A phenylalanine on one of the target's strands is the landmark of this site. A second phenylalanine, a valine and an isoleucine extend the nonpolar surface, which is bordered by serines, basic residues and a glutamine-histidine pair. The target is the alpha subunit of exodeoxyribonuclease V from Pseudomonadota, possibly just one domain of it, and the binder is a nanobody. All structures and outcomes here come from prediction, and real binding may differ.

Target sequence: MKTSSNLPHNTDHPQEKLQGSVERVTFHSESSGFCVLRVKVKGQRELITVIGSAASATAGEYIDCLGFWVNDRQHGQQFKTVSIKIVPPTTAKAV

Starting nanobody: EVQLVESGGGLVQAGGSLRLSCVASGISVETSFLAWYRQPPGNERDWVATIYETRIEYADSVKGRFTVSRDNAKNTLYLQMNSLEPEDTATYYCWDALIEIWGQGTLVTVSS

Backbone model:
């Protein structure tokens, strides 16, 4: 195994973070939470496809995800999540 | 060019069966996040079923009557519809949620 590649079995990657605003929800199951989101990520020209589970999924919300990148030849780069959290914007509330 | 093309719709009597096909080009149904939706006349599109990897989910209204499947060799998504009711009358669309494309739809009319 080449440890310099840091690709131990493709399923053993360290979890990565991805933050962004949900541009739109392309699928959400209310019963299971299963969802596909199109997310605007700072520094990325294209929307990122985020796949995971969330109890609610709403366009306009800011999310913080843990997971890993998956590159599919035909569907492009996706972020498959371990967790999705809705987070407040970095701007403090006026309360 | 990526395309989804539905076929297999038609007129069928209540209690009958139809199998719809969605043939994909430019993407693989094996790795796609695919769903069936339907649009009854004068109404919005309603979710029917989803298949992604080994996960399959159905709307409550079709559980036990409809079955989704894939044939990877033909790059085709299927919807087997049994015990059809007049309320199943709709245009049926296939949808890929990863790249956000719709097929053109195929009309199913269930007569009583």
């Amino acid at each position: 195994m080449k440890t310099s590649s840091n690709l131990p079995h493709n399923t053993d990657h360290p979890q990565e973070k991805l933050q962004g605003s949900v541009e739109r929800v392309t699928f959400h199951s209310e019963s299971s939470g299963f969802c596909v989101l199109r997310v605007k990520v700072k520094g990325q020209r294209e929307l990122i496809t985020v796949i995971g589970s969330a109890a609610s999924a709403t366009a306009g919300e800011y999310i913080d995800c843990l997971g890993f990148w998956v590159n599919d030849r035909q569907h492009g780069q996706q972020f498959k999540t371990v967790s999705i959290k809705i987070v407040p914007p970095t701007t403090a509330k006026a309360v | 060019e990526v395309q989804l093309v539905e076929s297999g719709g038609g007129l069928v009597q209540a209690g009958g069966s139809l199998r719809l096909s969605c043939v994909a080009s430019g993407i693989s149904v094996e790795t796609s996040f695919l769903a069936w939706y339907r649009q009854p006349p004068g109404n919005e599109r309603d979710w029917v079923a989803t298949i992604y990897e080994t996960r399959i989910e159905y709307a409550d209204s079709v559980k036990g009557r409809f079955t989704v499947s894939r044939d990877n060799a033909k790059n085709t998504l299927y919807l087997q519809m049994n015990s059809l009711e007049p309320e199943d009358t709709a245009t049926y669309y296939c949808w890929d949620a990863l790249i956000e494309i719709w097929g053109q739809g195929t009309l199913v009319t269930v007569s009583s």

Residues are numbered sequentially along each chain, without an antibody numbering scheme. At the start, the nanobody's Phe33, Trp47 and Thr50 gathered around that landmark, the target's Phe27. CDR1 also reached the target's Gln74 and His75, CDR2 lay by its Phe34 and Lys80, and CDR3 ran from its Arg24 and Thr26 across to Ile51. Each step was compared with the parent, meaning the best design up to that point.

## Step 1: L98T

The change L98T, in CDR3, was disfavored by the calculation. Leucine had rested against the target's Val36, Ile51 and His75. Threonine touched Thr49 and hydrogen-bonded to His75, but left Val36 and Ile51, and the nanobody's Trp95 lost its hydrogen bond to the backbone of target Thr26. The new polar contact apparently could not repay the lost nonpolar packing.

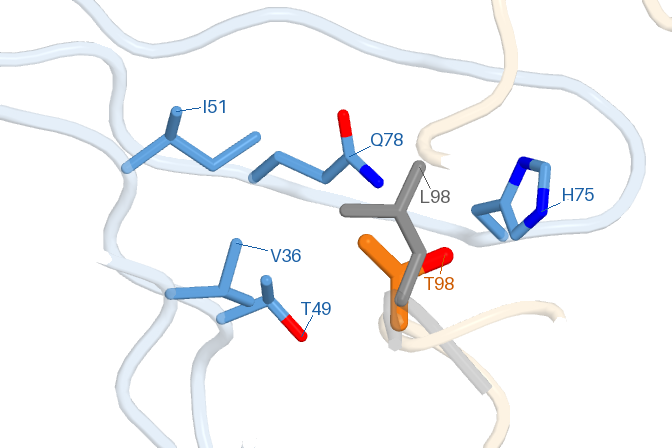
L98T near target Val36, Ile51 and His75, with the old side chain gray, the new one orange and target residues blue. Only one of the repeated predictions is pictured each time, with dashes for its possible hydrogen bonds; the text goes by what most predictions agree on, which may be fewer bonds.

## Step 2: R55Y

The calculation favored R55Y, in CDR2, and this design became the parent. Arginine had hydrogen-bonded to the target's Ser32 and leaned on Phe34. Tyrosine kept only the Phe34 contact. A fairly rigid aromatic ring may be a better partner for that phenylalanine than a flexible, charged chain.

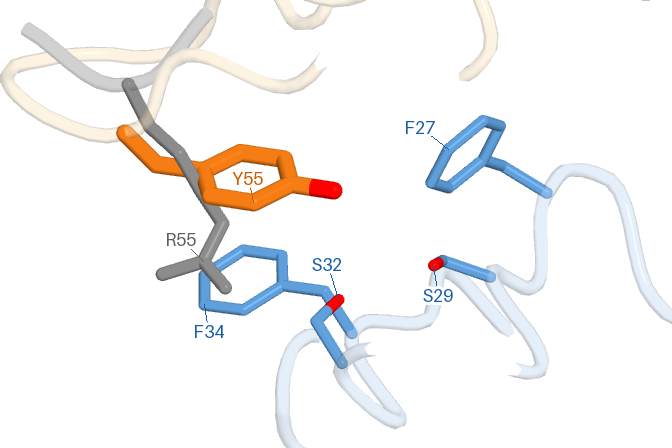
R55Y beside target Ser32 and Phe34.

## Step 3: E57F

E57F, also in CDR2, was strongly disfavored. The glutamate had accepted hydrogen bonds from the target's Ser29, Ser31 and Ser32. Phenylalanine lay against Phe27, Phe34 and part of this serine cluster, but could offer the hydroxyls no comparable partner. CDR3 also traded its hydrogen bonds to target Thr26 for backbone bonds to Arg38, suggesting that the disturbance spread across the interface.

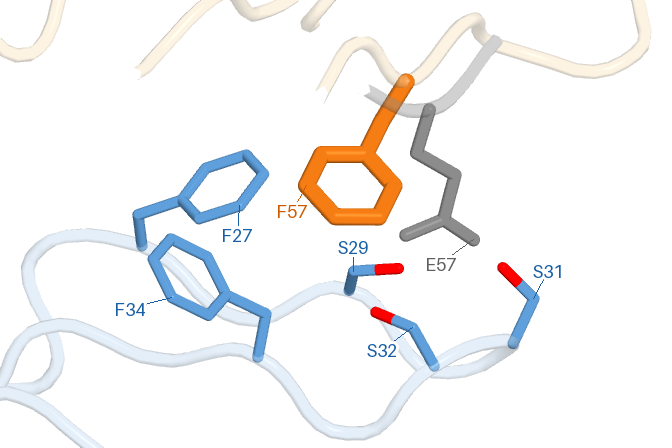
E57F among target Phe27, Ser29, Ser31, Ser32 and Phe34.

## Step 4: I27G and S28T

Together, the CDR1 changes I27G and S28T were favored, and both were carried forward. In the parent, Ile27 only grazed the target's Gln74 and His75, and glycine still brushed Gln74. At position 28, a backbone hydrogen bond to Gln74 gave way to threonine packing against it. Glycine may have let the loop settle differently, but this step could not apportion the credit.

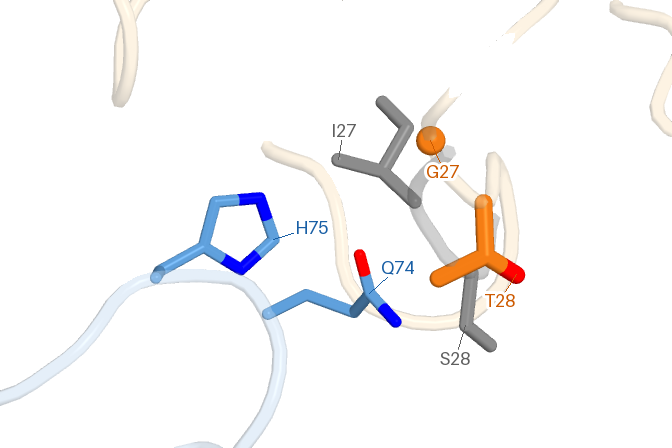
I27G and S28T next to target Gln74 and His75.

## Step 5: L98S

With L98S, the calculation strongly disfavored the design. Leucine's packing on the target's Ile51 and His75 disappeared, leaving serine with a backbone hydrogen bond to Thr49, while the nanobody's Asp96 picked up a bond to His75. As with threonine, a small polar residue probably left too much of this surface uncovered.

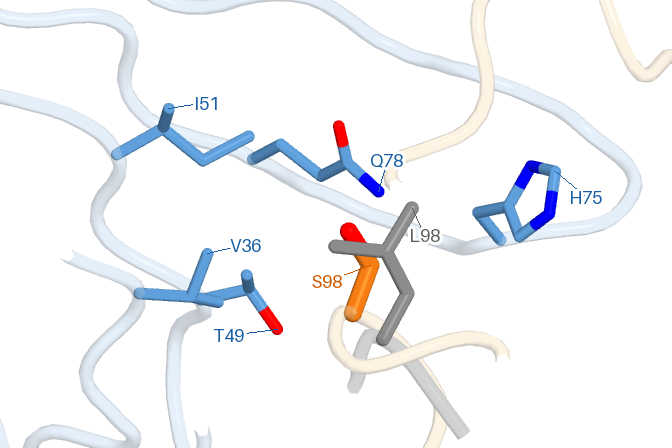
L98S near target Thr49, Ile51 and His75.

## Step 6: Y52W and W95L

Pairing Y52W in CDR2 with W95L in CDR3 was heavily disfavored. Tryptophan at 52 kept tyrosine's contact with the target's Phe34, but neither its packing on Ile51 nor its hydrogen bond to Lys80. Leucine at 95 still touched target Thr26 but had no indole NH to donate to its backbone. The nanobody's Glu53 also lost its salt bridge, and Glu57 and Ala97 each lost hydrogen bonding. Either change could have been responsible.

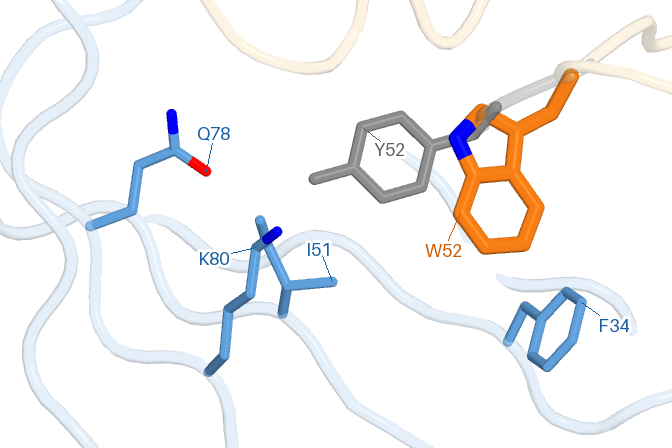
Y52W beside target Phe34, Ile51 and Lys80.

## Step 7: G26L and Y52F

The calculation disfavored G26L, in CDR1, combined with Y52F. Gly26 had skimmed the target's Gln74, and leucine found no stable contact. Phenylalanine at 52 preserved the packing on Phe34 and Ile51 but lacked the hydroxyl that had bonded to Lys80. That loss is a plausible cause, though replacing a loop glycine may have cost something too.

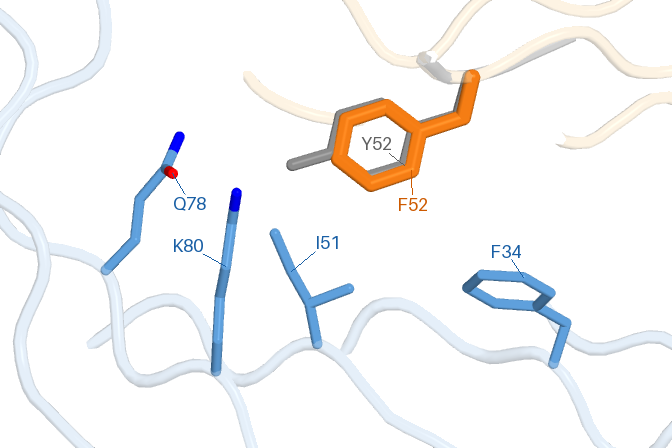
Y52F with target Phe34, Ile51 and Lys80.

## Step 8: T54S

T54S was neither favored nor disfavored, and the parent stayed. Neither side chain at this CDR2 position made lasting contact with the target, so removing a methyl group presumably mattered little.

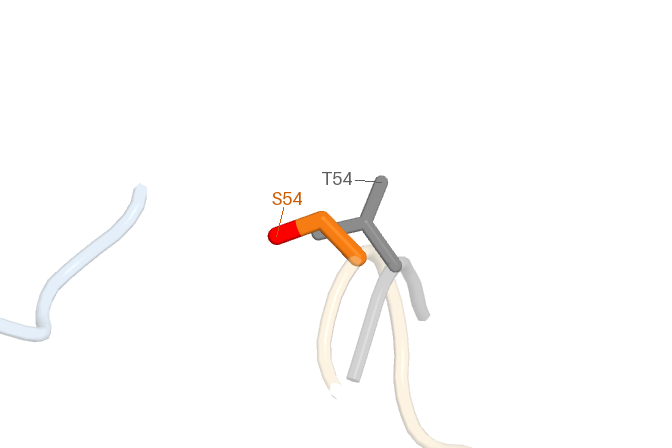
T54S, with no target residue close enough to be drawn.

## Step 9: L98F

The change L98F was favored by the calculation and gave a new parent. Where leucine had touched the target's Ile51 and His75, phenylalanine also reached Val36, Thr49 and Gln78. The nanobody's Thr28 added a backbone hydrogen bond to Gln74. The broad ring seemed to cover a patch that leucine only partly filled, consistent with the results for threonine and serine.

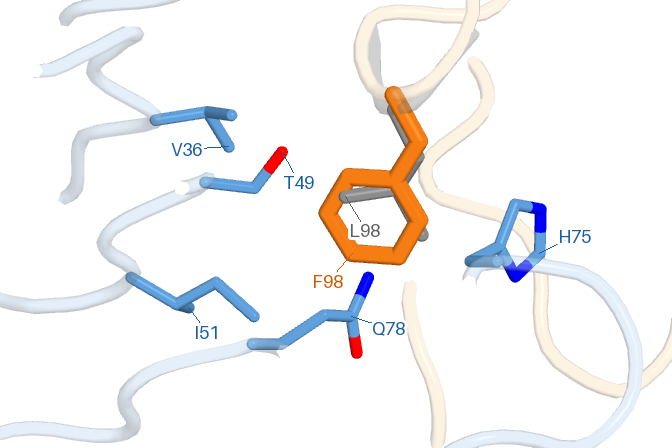
L98F against target Val36, Thr49, Ile51, His75 and Gln78.

## Step 10: A97Y

A97Y, next door in CDR3, was strongly disfavored. Alanine had nestled against the target's Thr26 and Val36, with its backbone hydrogen-bonded to Thr26. Tyrosine packed on Thr26 and Phe27, but its backbone bonded to Arg38 instead, and the nanobody's Trp95 lost hold of Thr26. The ring was probably too large to leave the loop in place.

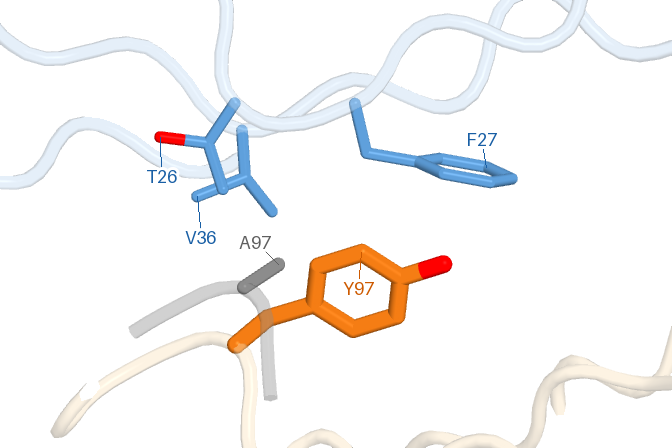
A97Y near target Thr26, Phe27 and Val36.

## Step 11: A97N

The calculation also weighed heavily against A97N. Asparagine kept alanine's contact with the target's Val36 and formed hydrogen bonds with Thr26, including its backbone. Yet the nanobody's Trp95 again lost its bond to Thr26, and the backbone at 97 and 98 again engaged Arg38. Such similar behavior from different side chains suggests there was little room beyond a methyl group.

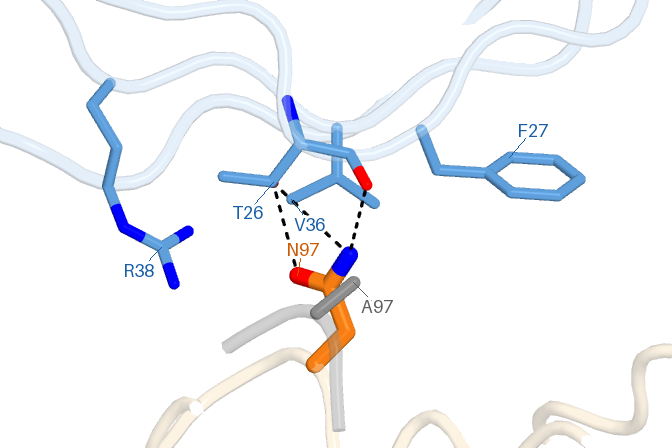
A97N with target Thr26, Val36 and Arg38.

## Step 12: F98N

F98N was disfavored by a wide margin. Of the surface that phenylalanine had covered, from the target's Val36 and Ile51 to His75 and Gln78, asparagine retained only Thr49. The nanobody's Ile99 now touched His75, which apparently did little to replace the ring.

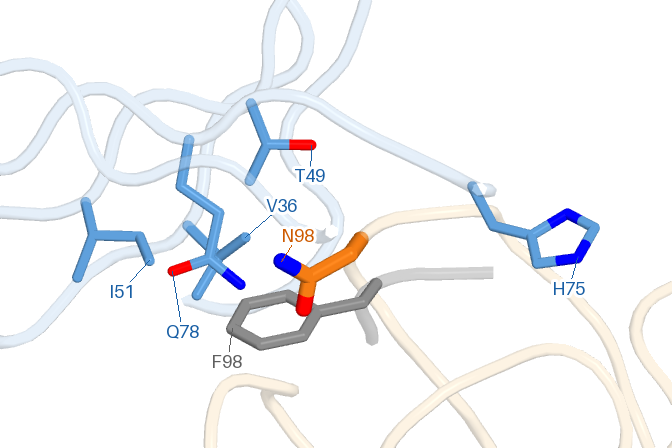
F98N beside target Val36, Thr49, Ile51, His75 and Gln78.

## Step 13: F33L and E57G

Made together, F33L in CDR1 and E57G were disfavored. Leucine at 33 met the same target residues as phenylalanine had, Phe27, Phe34 and Val36, whereas glycine gave up the hydrogen bonds to Ser29 and Ser32. The nanobody's Ala97 also slipped off Val36, and Phe98 off Gln78. The missing glutamate is the more visible loss, but the smaller residue at 33 may have contributed.

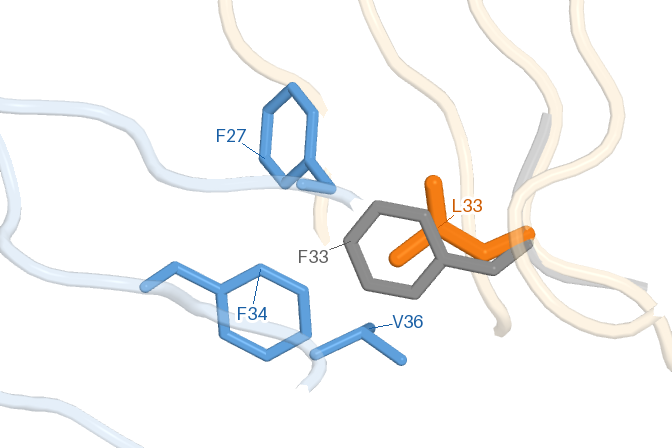
F33L against target Phe27, Phe34 and Val36.

## Step 14: S32R

The calculation disfavored S32R in the nanobody's CDR1. Serine had been only marginally in touch with the target's His75. Arginine hydrogen-bonded to Gln74, and the nanobody's Thr28 gained a bond to it too. These contacts do not explain the outcome.

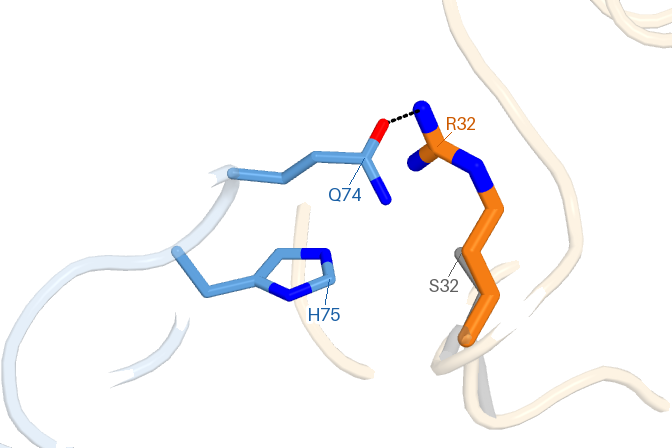
The nanobody's S32R near target Gln74 and His75.

## Step 15: G26Q and F98L

G26Q together with F98L was strongly disfavored. Position 26 had no stable target contact before or after. Leucine at 98 held the target's Val36, Ile51 and His75 but lost Thr49 and Gln78. Since this reversed step 9, the missing ring likely explains at least part of the result, although a cost from replacing the glycine cannot be excluded.

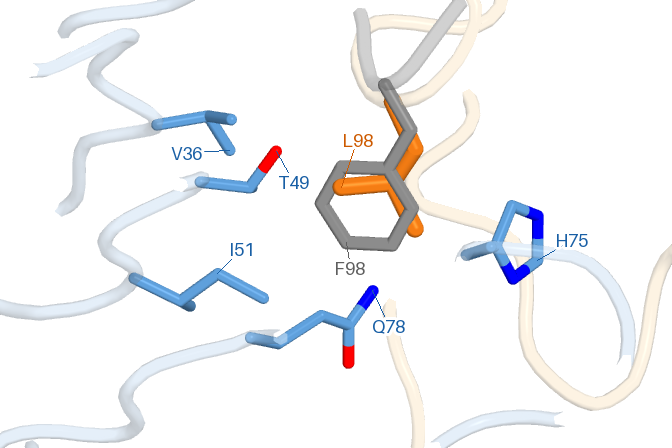
F98L with target Val36, Thr49, Ile51, His75 and Gln78.

## Step 16: Y55I and E57Q

The CDR2 pair Y55I and E57Q was disfavored by the calculation. Isoleucine, like tyrosine, packed on the target's Phe34. Glutamine kept glutamate's hydrogen bond to target Ser32 and touched Phe34, but lost the bond to Ser29. An amide may serve the serines less well than a carboxylate, or isoleucine may cover Phe34 less well than a ring.

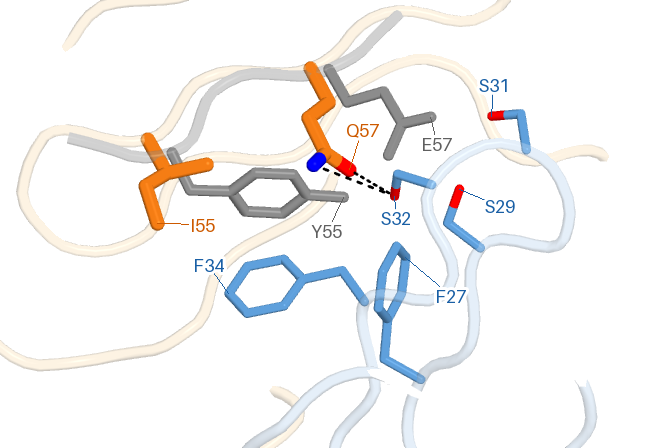
Y55I and E57Q near target Ser29, Ser32 and Phe34.

## Step 17: E53S and F98Y

The calculation strongly disfavored E53S, in CDR2, combined with F98Y. Serine could not replace the salt bridge to the target's Lys80. Tyrosine kept most of phenylalanine's contacts but lost Gln78, while the nanobody's Tyr52 left Ile51 and Ala97 left Val36. The lost charge pair and a hydroxyl added at a snug site are both plausible causes.

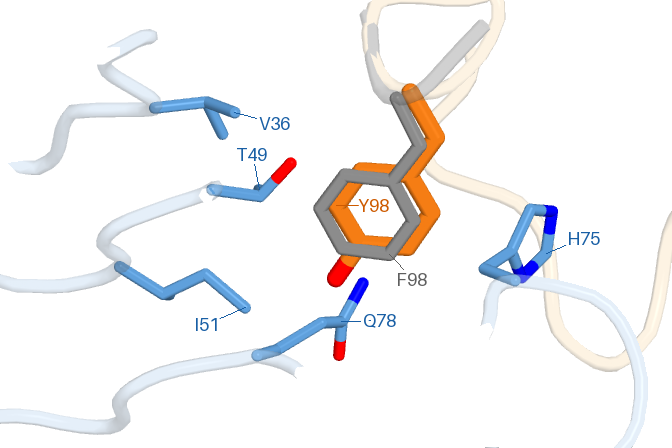
F98Y among target Val36, Thr49, Ile51, His75 and Gln78.

## Step 18: T28S

With T28S the calculation showed no real preference, and threonine was retained. Serine kept the backbone hydrogen bond to the target's Gln74 and lost only the packing against it. That packing therefore seemed minor, hinting that I27G mattered more in step 4, although the parent had changed since then.

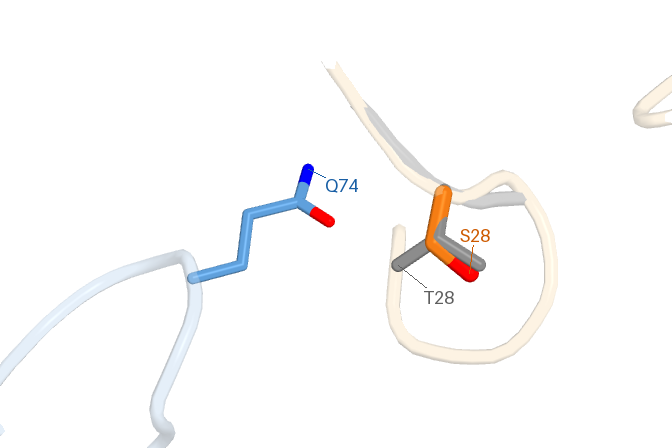
T28S beside target Gln74.

## What the predictions favor

The best design was the one from step 9, carrying I27G, S28T, R55Y and L98F. The calculation strongly favored it over the start, and its interface was predicted with confidence.

Final nanobody: EVQLVESGGGLVQAGGSLRLSCVASGGTVETSFLAWYRQPPGNERDWVATIYETYIEYADSVKGRFTVSRDNAKNTLYLQMNSLEPEDTATYYCWDAFIEIWGQGTLVTVSS

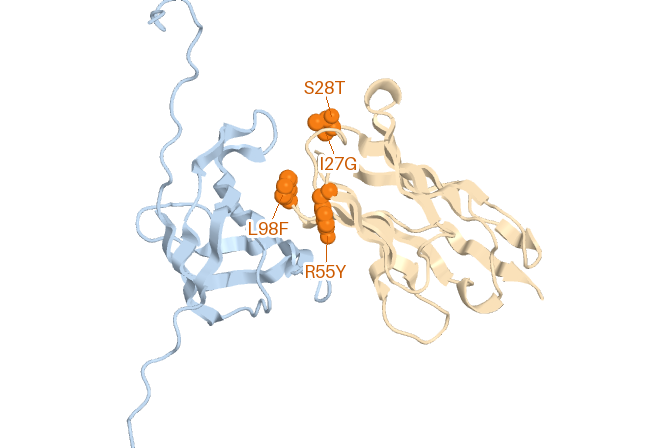
The whole final complex, with the target pale blue, the nanobody pale orange and side chains that differ from the start as orange spheres.

The predictions favor broad nonpolar cover across this target's strands. The clearest case is phenylalanine at nanobody position 98, spanning the target's Val36, Thr49, Ile51, His75 and Gln78. Leucine did less well there, and small polar residues did worse than the larger nonpolar ones they replaced. Against target Phe34, tyrosine was preferred to arginine at 55. The nanobody's Phe33, Trp47 and Thr50 surrounded target Phe27 in the final model, though none was tested alone.

Around that core, the predictions favor well-matched polar groups: glutamate at 57 for the target's serines, and alanine at 97, apparently small enough to let its own backbone and Trp95 bond to target Thr26. The nanobody's Tyr52 and Glu53 paired with target Lys80, and its Glu100 with Arg24 and Arg38. These look worth keeping, but positions 52, 53 and 95 were changed only alongside others, and 100 never was. In CDR1, glycine at 27 with threonine or serine at 28 suited the edge by target Gln74, and position 54 in CDR2 also accepted either of those hydroxyl residues.

The changes to avoid, by these predictions, are added bulk at 97, a small polar residue at 98, phenylalanine at 57 and arginine at nanobody position 32. New hydrogen bonds were a poor guide on their own, since they repeatedly appeared in disfavored designs.